Substitutions in a minibinder against bacterial inosine-5'-monophosphate dehydrogenase

The target is bacterial inosine-5'-monophosphate dehydrogenase, possibly a single domain of it: MNVGHILKAKGADVFTLRPEVSLAEVVQVLAERRIGAIVLVDEAGRVAGIVSERDVVRVLAKFGAGVLEKPIGEAMTVKVKTCSSETAIEEVLAIMTKGRFRHLPVIDGGRLSGIVSIGDVVKTKIEEAEREAEQMREYIAAG

The starting design is a 64-residue minibinder: SIRARMRALRRRLEALYRSYVEMIPGVEPGEEPTEEAIARAFGLSPEFVRDLRRRFARLFRALA

This is the structural model for those sequences.
């Protein structure tokens, strides 16, 4: 199983904003769309970062409300770890657990193809285990 | 052997579960996180978290 299988099952929709938008705009989008993360995409279509509700809370706690007016790229250092549609699910899980990332943007051919969450990965791994366990049970019952 | 395959699957599930729980802040070793804590930590719905927990429990029993 790879990331491409997840995107096919869940859909590839992802909400993006430009890195020049204010932190206040990011907050509004997160709240209105009830989404946990927004991918930042620059003018060239390249992924510039990802920002989550937790990132917003952390920055507000550290710098106070005045930071809301700043462009998101100035308000915080936006680090991004990404994967591709060809990336194995096991590798994605390892990236997420090691770095404590809840979401990874999916990049194919240098462009954003979607987003995968820790929930998507865990669900897929459980589904794989369920199929494998069922096959073993069927084998035992048949013999 | 099939029993060896079952044990290997169980070990993979244990590792998956530990990785998942270790990402939850404030949970002590051996302590079960609440559904609310898991949901908040991962940005998941409570219904999704409950389903995952039931499926994990069912798998661990099936592979015992």
């Amino acid at each position: 199983m790879n990331v491409g299988h997840i995107l096919k099952a869940k859909g590839a929709d992802v909400f993006t904003l430009r890195p020049e938008v204010s932190l206040a705009e990011v907050v509004q989008v997160l709240a209105e769309r009830r989404i946990g993360a927004i991918v930042l995409v620059d003018e060239a279509g390249r992924v510039a970062g990802i920002v989550s509700e937790r990132d917003v809370v952390r920055v507000l706690a550290k710098f106070g409300a005045g930071v809301l007016e700043k462009p998101i790229g100035e308000a915080m250092t936006v680090k991004v770890k990404t994967c591709s549609s060809e990336t194995a699910i096991e590798e994605v899980l390892a990236i997420m657990t090691k770095g404590r990332f809840r979401h990874l943007p999916v990049i194919d051919g240098g462009r954003l193809s979607g987003i995968v969450s820790i929930g998507d990965v865990v669900k897929t791994k459980i589904e794989e285990a369920e199929r494998e366990a069922e096959q073993m049970r069927e084998y035992i019952a048949a013999g | 052997s099939i029993r060896a395959r079952m044990r290997a699957l169980r070990r993979r599930l244990e590792a998956l579960y530990r990785s998942y729980v270790e990402m939850i802040p404030g949970v002590e070793p051996g302590e079960e996180p609440t559904e609310e804590a898991i949901a908040r930590a991962f940005g998941l719905s409570p219904e999704f978290v409950r389903d995952l927990r039931r499926r994990f429990a069912r798998l661990f029993r099936a592979l015992a």

All structures and binding outcomes here are computed predictions, not measurements.

Binder Phe42 sits in a loop and rests against target Ile118. Is Phe42Gln predicted to disrupt the binder's association with the target?

Result: No, predicted association is promoted. Gln42 keeps the Ile118 contact and adds a hydrogen bond to target Arg102, which binder Met23 now also touches and hydrogen bonds through the backbone. A polar amide probably suits the neighborhood of an arginine better than a phenyl ring does. This variant becomes the working design.

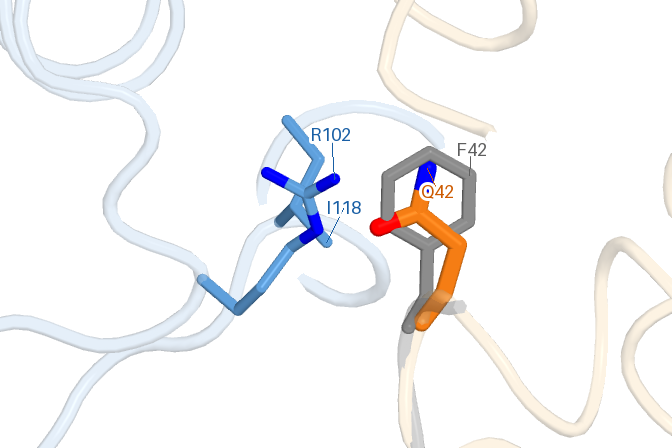
Phe42Gln beside target Arg102 and Ile118, with the old side chain gray, the new one orange and target residues blue. The close-ups each come from a single predicted structure, whose polar contacts are dashed; the text goes by what most predictions agree on, which may be fewer bonds.

In the binder's first helix, Met6 touches target Met136 and Leu16 lies against target Lys125. Would Met6Val with Leu16Asp be expected to disrupt binding?

Result: Yes, modelled binding is disrupted. Val6 still meets Met136, and Asp16 forms a salt bridge with Lys125, while binder Leu52 loses target Lys123. The new charge pair may not repay the loss of leucine's nonpolar surface, although the shorter side chain at position 6 could also be responsible. Neither substitution is kept.

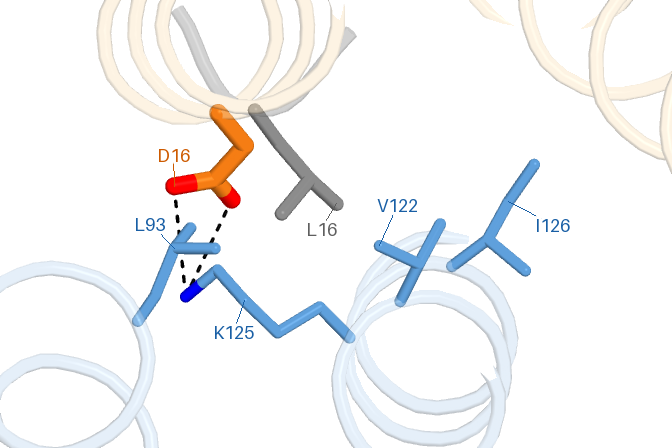
Leu16Asp with target Leu93, Val122, Lys125 and Ile126.

Binder Leu9, in the first helix, nestles among target Ala129, Glu132, Ala133 and Met136. Binder Phe48, in the third, covers target Gly119 and Lys123. Is predicted binding enhanced by the variant combining Leu9Lys and Phe48Ala?

Result: No, it is greatly diminished. Lys9 gives up the alanines and forms a salt bridge with Glu132, while binder Arg12 loses its own bridge to that residue. Ala48 has no lasting hold on the target. Trading one salt bridge for another while removing nonpolar surface seems a poor exchange, but the cost cannot be divided between the substitutions. Both are dropped.

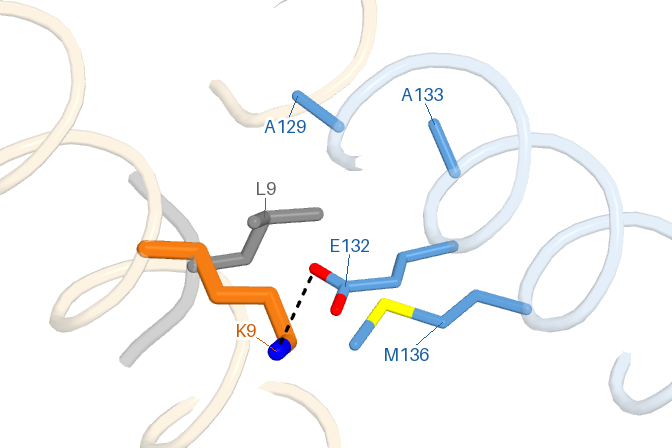
Leu9Lys with target Ala129, Glu132, Ala133 and Met136.

Binder Ala41, in a loop, hydrogen bonds to target Arg102 through the backbone. Would ordering Ala41Ser give a better predicted binder than the working design?

Result: No, an equivalent one. Ser41 makes the same hydrogen bond, as is reasonable for an interaction that does not use the side chain. Ala41 stays.

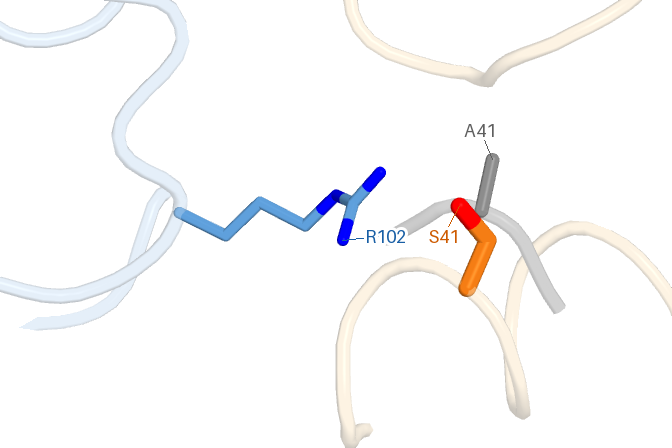
Ala41Ser beside target Arg102.

Binder Leu52, in the third helix, lies against target Lys123 and Ile126. After Leu52Tyr, does predicted binding go down?

Result: Yes, it goes down sharply. Tyr52 retains Ile126 but not Lys123, and neighboring binder Phe56 loses target Val122. Binder Tyr20 gains target Ile118, evidently without making up the difference. The long, rigid phenol probably fits badly in a space suited to leucine and unsettles the packing around it. Leu52 is retained.

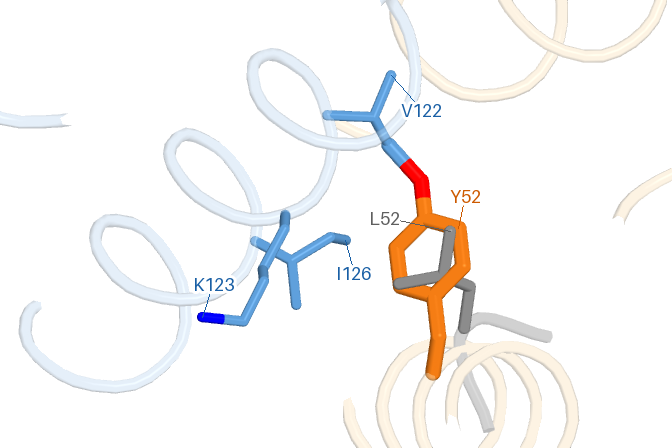
Leu52Tyr with target Val122, Lys123 and Ile126.

Binder Leu44, in a loop, touches target Gly119. Does Leu44Phe disrupt the modelled association?

Result: No, predicted association is essentially unaffected. Phe44 reaches target Ile118 as well as Gly119, and binder Tyr20 gains Leu93, Ile118 and a hydrogen bond to Thr97 on the target. Meanwhile binder Met23 lets go of Arg102, and binder Gln42 of Ile118. The gains and losses appear to cancel, and the working design is unchanged.

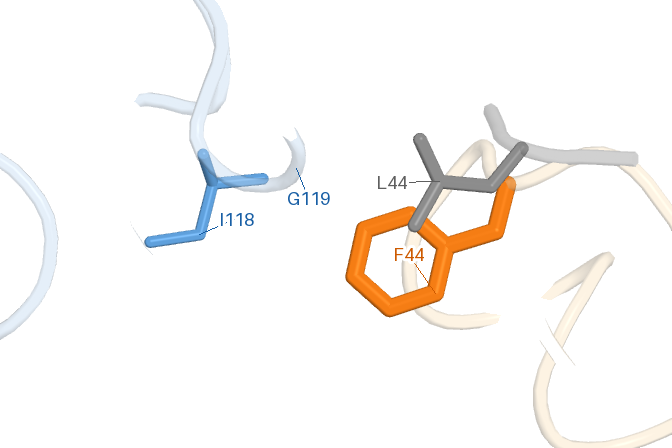
Leu44Phe with target Ile118 and Gly119.

Binder Ser19, in the first helix, only grazes target Leu93 and Thr97, and binder Ala39, in the second, makes no lasting target contact. Would Ser19Thr with Ala39Glu be expected to disrupt binding?

Result: No, the pair enhances predicted binding. Thr19 settles against target Ile118, binder Leu16 gains Ile126, and binder Met23 gains Gly119. Some contacts lapse, including binder Tyr20 with target Val122 and binder Ala41 with target Arg102. Threonine's extra methyl group plausibly improves the nonpolar fit. Glu39 stays clear of the target, but it could help indirectly, so neither substitution can take sole credit. Both join Gln42 in the working design.

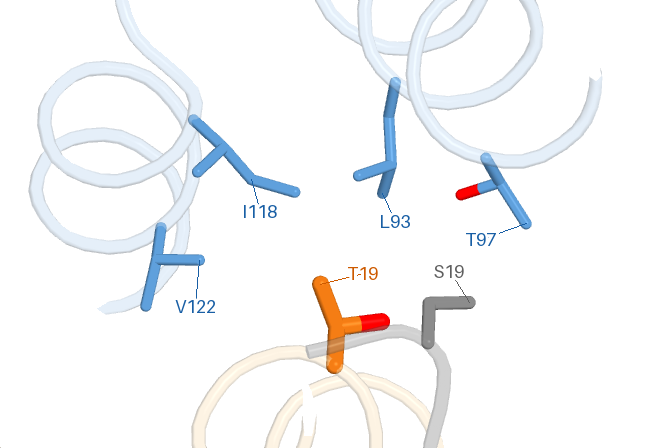
Ser19Thr with target Leu93, Thr97, Ile118 and Val122.

In this working design, binder Leu44 no longer has a persistent target contact. Is predicted binding enhanced by the Leu44Phe variant in this setting?

Result: No, it is diminished. Phe44 touches target Ile118, which binder Thr19 and Met23 already contact. The ring may crowd that area, although the contacts show no clear cause. A substitution that is neutral in one design can thus be costly in a close relative. Leu44 stays.

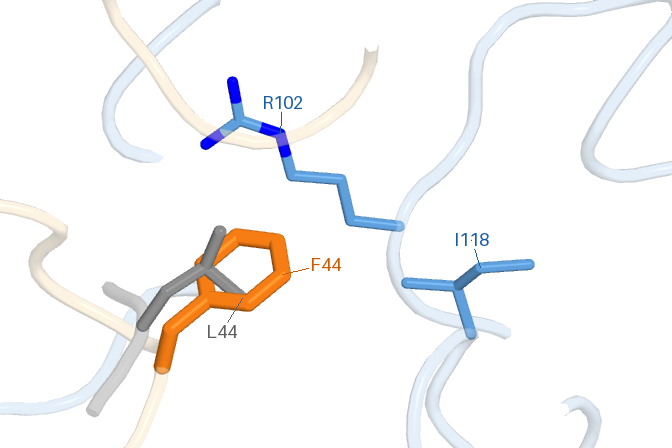
Leu44Phe with target Arg102 and Ile118.

Binder Ile24 lies in a loop without a stable target contact, while binder Phe48 covers target Gly119 and Lys123. Would ordering Ile24Glu with Phe48Leu give a better predicted binder?

Result: No, a worse one. Glu24 merely brushes target Arg102, Leu48 holds only Gly119, and the binder shifts on the target. The recently gained contacts of binder Leu16, Thr19 and Met23 disappear as others form. Leucine may be too small to span the surface that phenylalanine covers, though the new charge at position 24 may contribute. The pair is set aside.

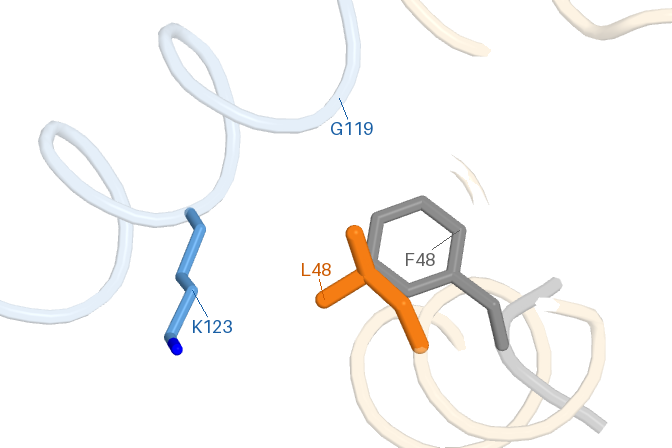
Phe48Leu with target Gly119 and Lys123.

Binder Ala41 now has no lasting contact with the target. After Ala41Ser in this working design, does predicted binding go down?

Result: No, it stays level. Ser41 finds no target partner either. These two small residues seem interchangeable here, with or without the backbone hydrogen bond to Arg102. The alanine remains.

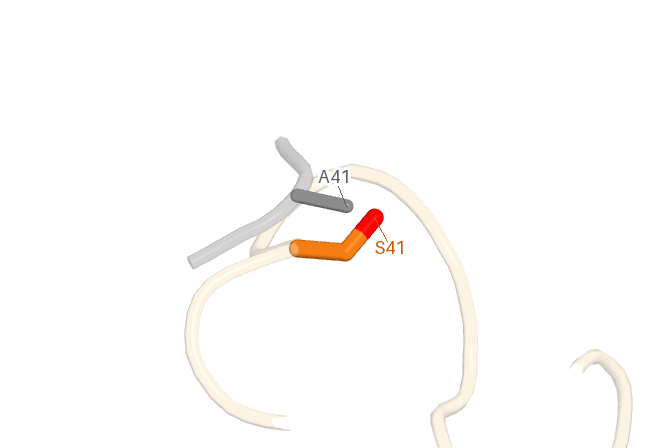
Ala41Ser, with no target residue close enough to be drawn.

Binder Leu9 sits among target Ala129, Glu132, Ala133 and Met136, and binder Leu59, in the third helix, meets target Ala129 and Glu130. Does Leu9His with Leu59Phe disrupt the predicted association?

Result: Yes, it is severely disrupted. The binder can no longer be placed reliably on the target, so no new contacts can be described. Both leucines border Ala129, and two rigid rings, one of them polar, may not fit around it. Either substitution might also do the damage alone. Both leucines stay.

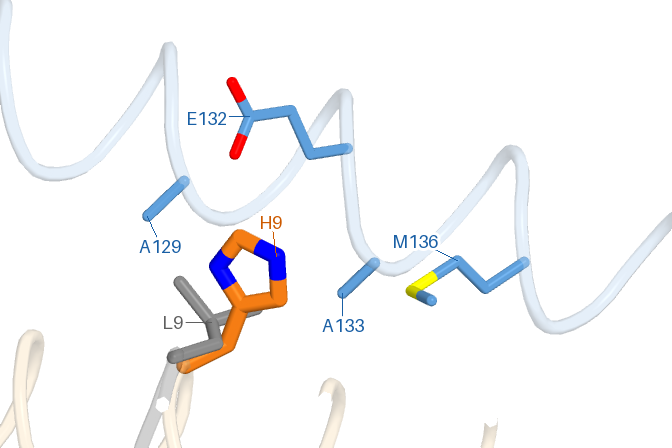
Leu9His with target Ala129, Glu132, Ala133 and Met136.

Binder Ile24 remains without a regular target partner, and binder Phe48 still lies over target Gly119 and Lys123. Would Ile24Val with Phe48Ile be expected to disrupt binding?

Result: Yes, modelled binding is disrupted. Neither new residue keeps a hold on the target, and binder Leu16, Thr19 and Met23 lose Ile126, Ile118 and Gly119, respectively. Since the change at position 24 is mild, loss of the aromatic ring is the likelier cause, though it is not isolated. The variant is not carried forward.

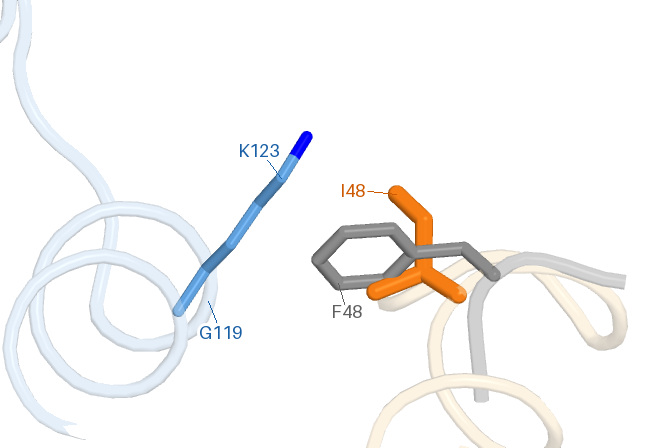
Phe48Ile with target Gly119 and Lys123.

Binder Thr19 touches target Ile118, and binder Gln42 now rests against target Glu53. Is predicted binding enhanced by the variant combining Thr19Ile and Gln42Met?

Result: No, it is diminished. Ile19 turns to target Leu93 and Thr97, while Met42 takes up Ile118. Binder Met23 loses Ile118 and Gly119, and binder Arg55 comes close to the like charge of target Lys123. Added nonpolar bulk at either position may displace a better arrangement. Thr19 and Gln42 are kept.

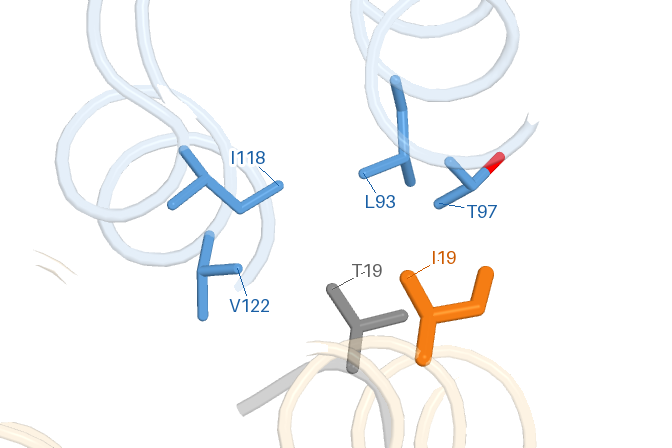
Thr19Ile with target Leu93, Thr97, Ile118 and Val122.

Binder Met23, in the first helix, lies over target Ile118 and Gly119. Would ordering Met23Gln give a better predicted binder?

Result: No, a much worse one. Gln23 makes no persistent target contact, and binder Thr19 also loses Ile118, while the earlier contacts of binder Tyr20 and Ala41 return. Glutamine is close to methionine in size, so the likely problem is a polar amide facing a nonpolar patch. Met23 stays.

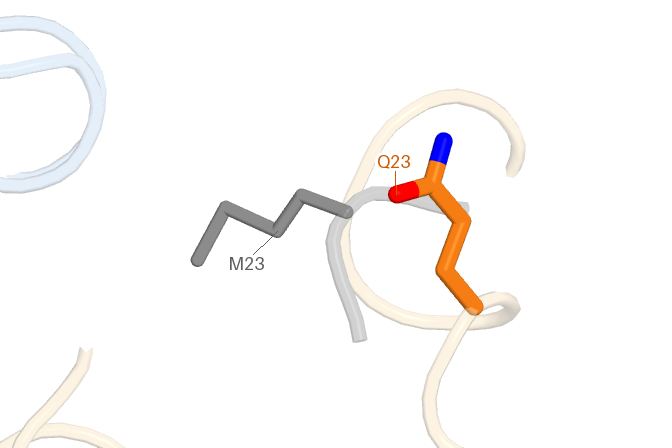
Met23Gln, with the old binder laid onto the new pose and no target residue close enough to be drawn.

Binder Thr19 rests against target Ile118. After Thr19Val alone, does predicted binding go down?

Result: No, it stays level. Val19 keeps Ile118 and also reaches target Leu93. Valine has nearly the shape of threonine but no hydroxyl, which suggests that a small branched side chain matters more here than hydrogen bonding. The working design keeps Thr19.

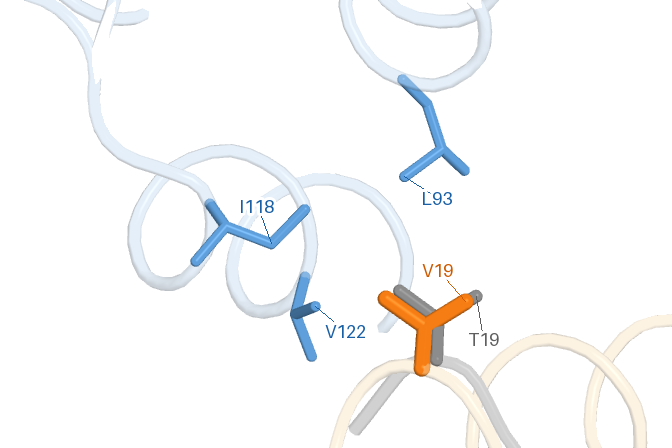
Thr19Val with target Leu93, Ile118 and Val122.

Binder Arg40, in the second helix, has no sustained contact with the target. Does Arg40Tyr disrupt the predicted association?

Result: Yes, it is disrupted. Tyr40 makes no sustained contact either, yet binder Thr19 and Met23 lose target Ile118 and binder Leu16 loses target Ile126, with other contacts appearing instead. The effect seems indirect, and the contacts do not reveal how it arises. Arg40 is retained.

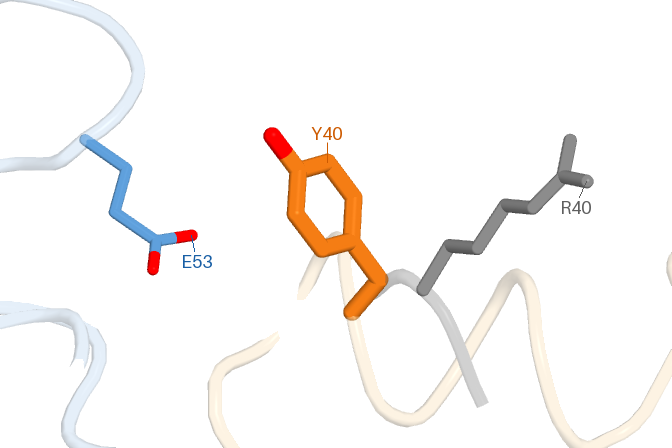
Arg40Tyr near target Glu53, with the old binder laid onto the new pose.

Binder Met6 touches target Met136, and binder Gln42 touches target Glu53. Would Met6Phe with Gln42Asn be expected to disrupt binding?

Result: Yes, modelled binding is strongly disrupted. Phe6 keeps Met136 and adds target Ile140, whereas Asn42 leaves Glu53 and only skims Ile118. Asparagine may be too short to replace glutamine, or the ring at position 6 may sit awkwardly despite its added contact. The pair does not separate these explanations, and it is discarded.

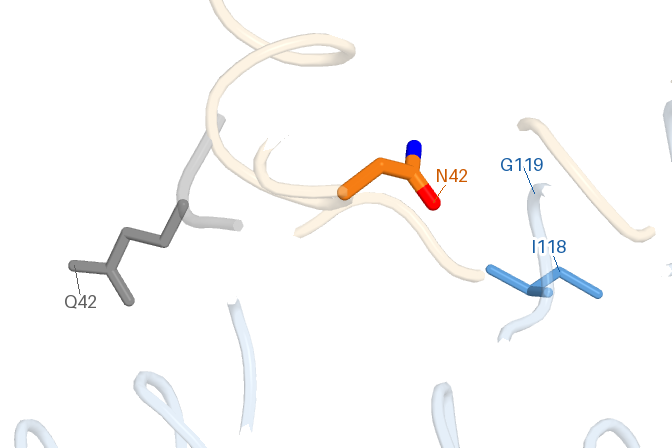
Gln42Asn near target Ile118 and Gly119, with the old binder laid onto the new pose.

Binder Leu9 contacts target Ala129, Glu132, Ala133 and Met136. Binder Arg55, in the third helix, lies against target Ile126 and forms salt bridges with Glu127 and Glu130. Is predicted binding enhanced by the variant combining Leu9Ile and Arg55Glu?

Result: No, it is greatly diminished, and no dependable bound arrangement emerges. Reversing the charge at position 55 would put a glutamate beside the target's glutamates, which makes repulsion the leading explanation. Isoleucine's branching near the helix backbone could add to the cost. Neither substitution is adopted.

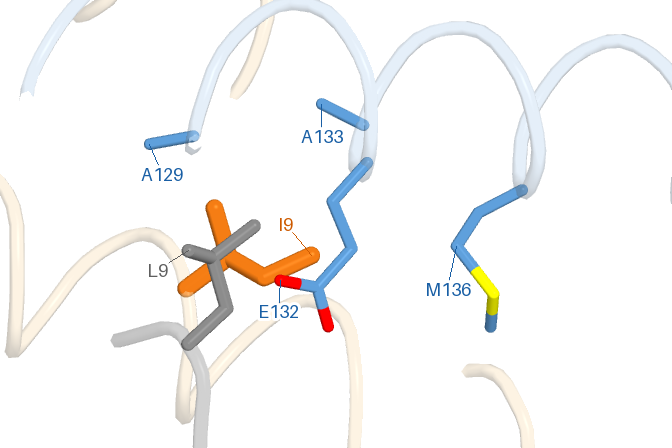
Leu9Ile with target Ala129, Glu132, Ala133 and Met136.

Binder Leu9 keeps its place against target Ala129, Glu132, Ala133 and Met136. Would ordering Leu9Ala alone give a better predicted binder?

Result: No, an equivalent one. Ala9 only grazes Glu132 and Met136, so leucine's broad contact appears dispensable. The heavy predicted losses with lysine, histidine or isoleucine here therefore probably come from the accompanying substitutions, or from a poor fit of those side chains, more than from the absence of leucine. Leu9 stays.

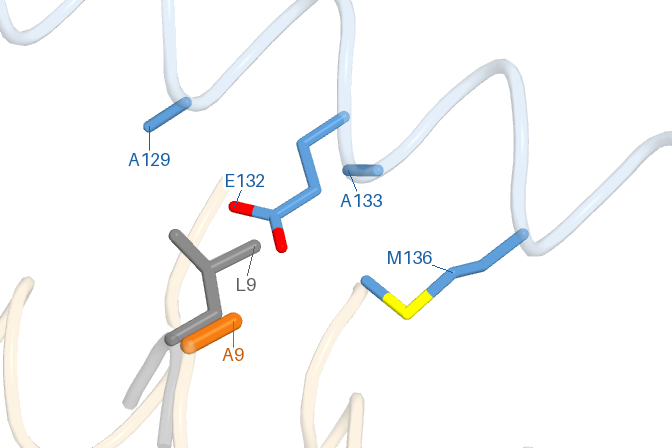
Leu9Ala with target Ala129, Glu132, Ala133 and Met136.

The best design overall carries Ser19Thr, Ala39Glu and Phe42Gln. It has a confidently modelled interface and is predicted to bind far better than the starting design.

Its sequence is: SIRARMRALRRRLEALYRTYVEMIPGVEPGEEPTEEAIERAQGLSPEFVRDLRRRFARLFRALA

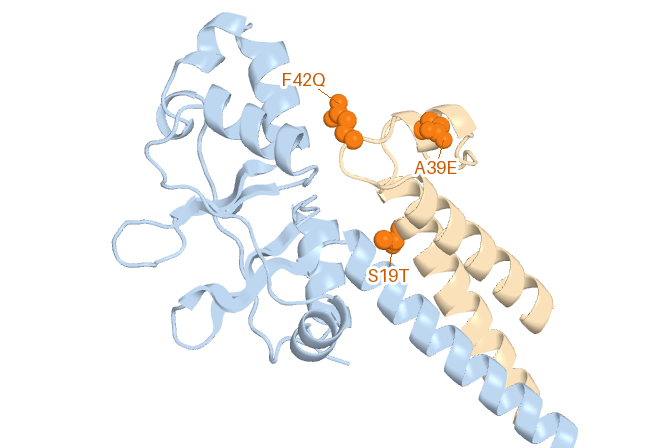
The whole final complex, with the target pale blue, the binder pale orange and the side chains that differ from the start shown as orange spheres.

The predictions favor a binder whose first and third helices lay nonpolar side chains along the target helix running from Ile118 to Ile140. The clearest requirements, from single substitutions, are methionine over glutamine at binder position 23, facing target Ile118 and Gly119, and leucine over tyrosine at position 52, facing Lys123 and Ile126. Position 19 suits a small branched residue, threonine or valine. Loop position 42 prefers glutamine to phenylalanine, although its hydrogen bond to target Arg102 does not persist in the final model.

Paired substitutions suggest, less firmly, keeping Phe48 over target Gly119 and Lys123, Leu16 against Val122, Lys125 and Ile126, and the positive Arg55 beside Glu127 and Glu130, along with Met6 and Leu59. Binder Ile2, Arg5, Arg12 and Phe56 also contact the target but are untested. Position 9 tolerates alanine, and position 41 serine.

The predictions weigh against polar groups on the nonpolar patch, an acidic residue facing the target's glutamates, and new aromatic rings at positions 40, 44 and 52. A new salt bridge or an extra contact is not enough to improve predicted binding if the surrounding fit suffers.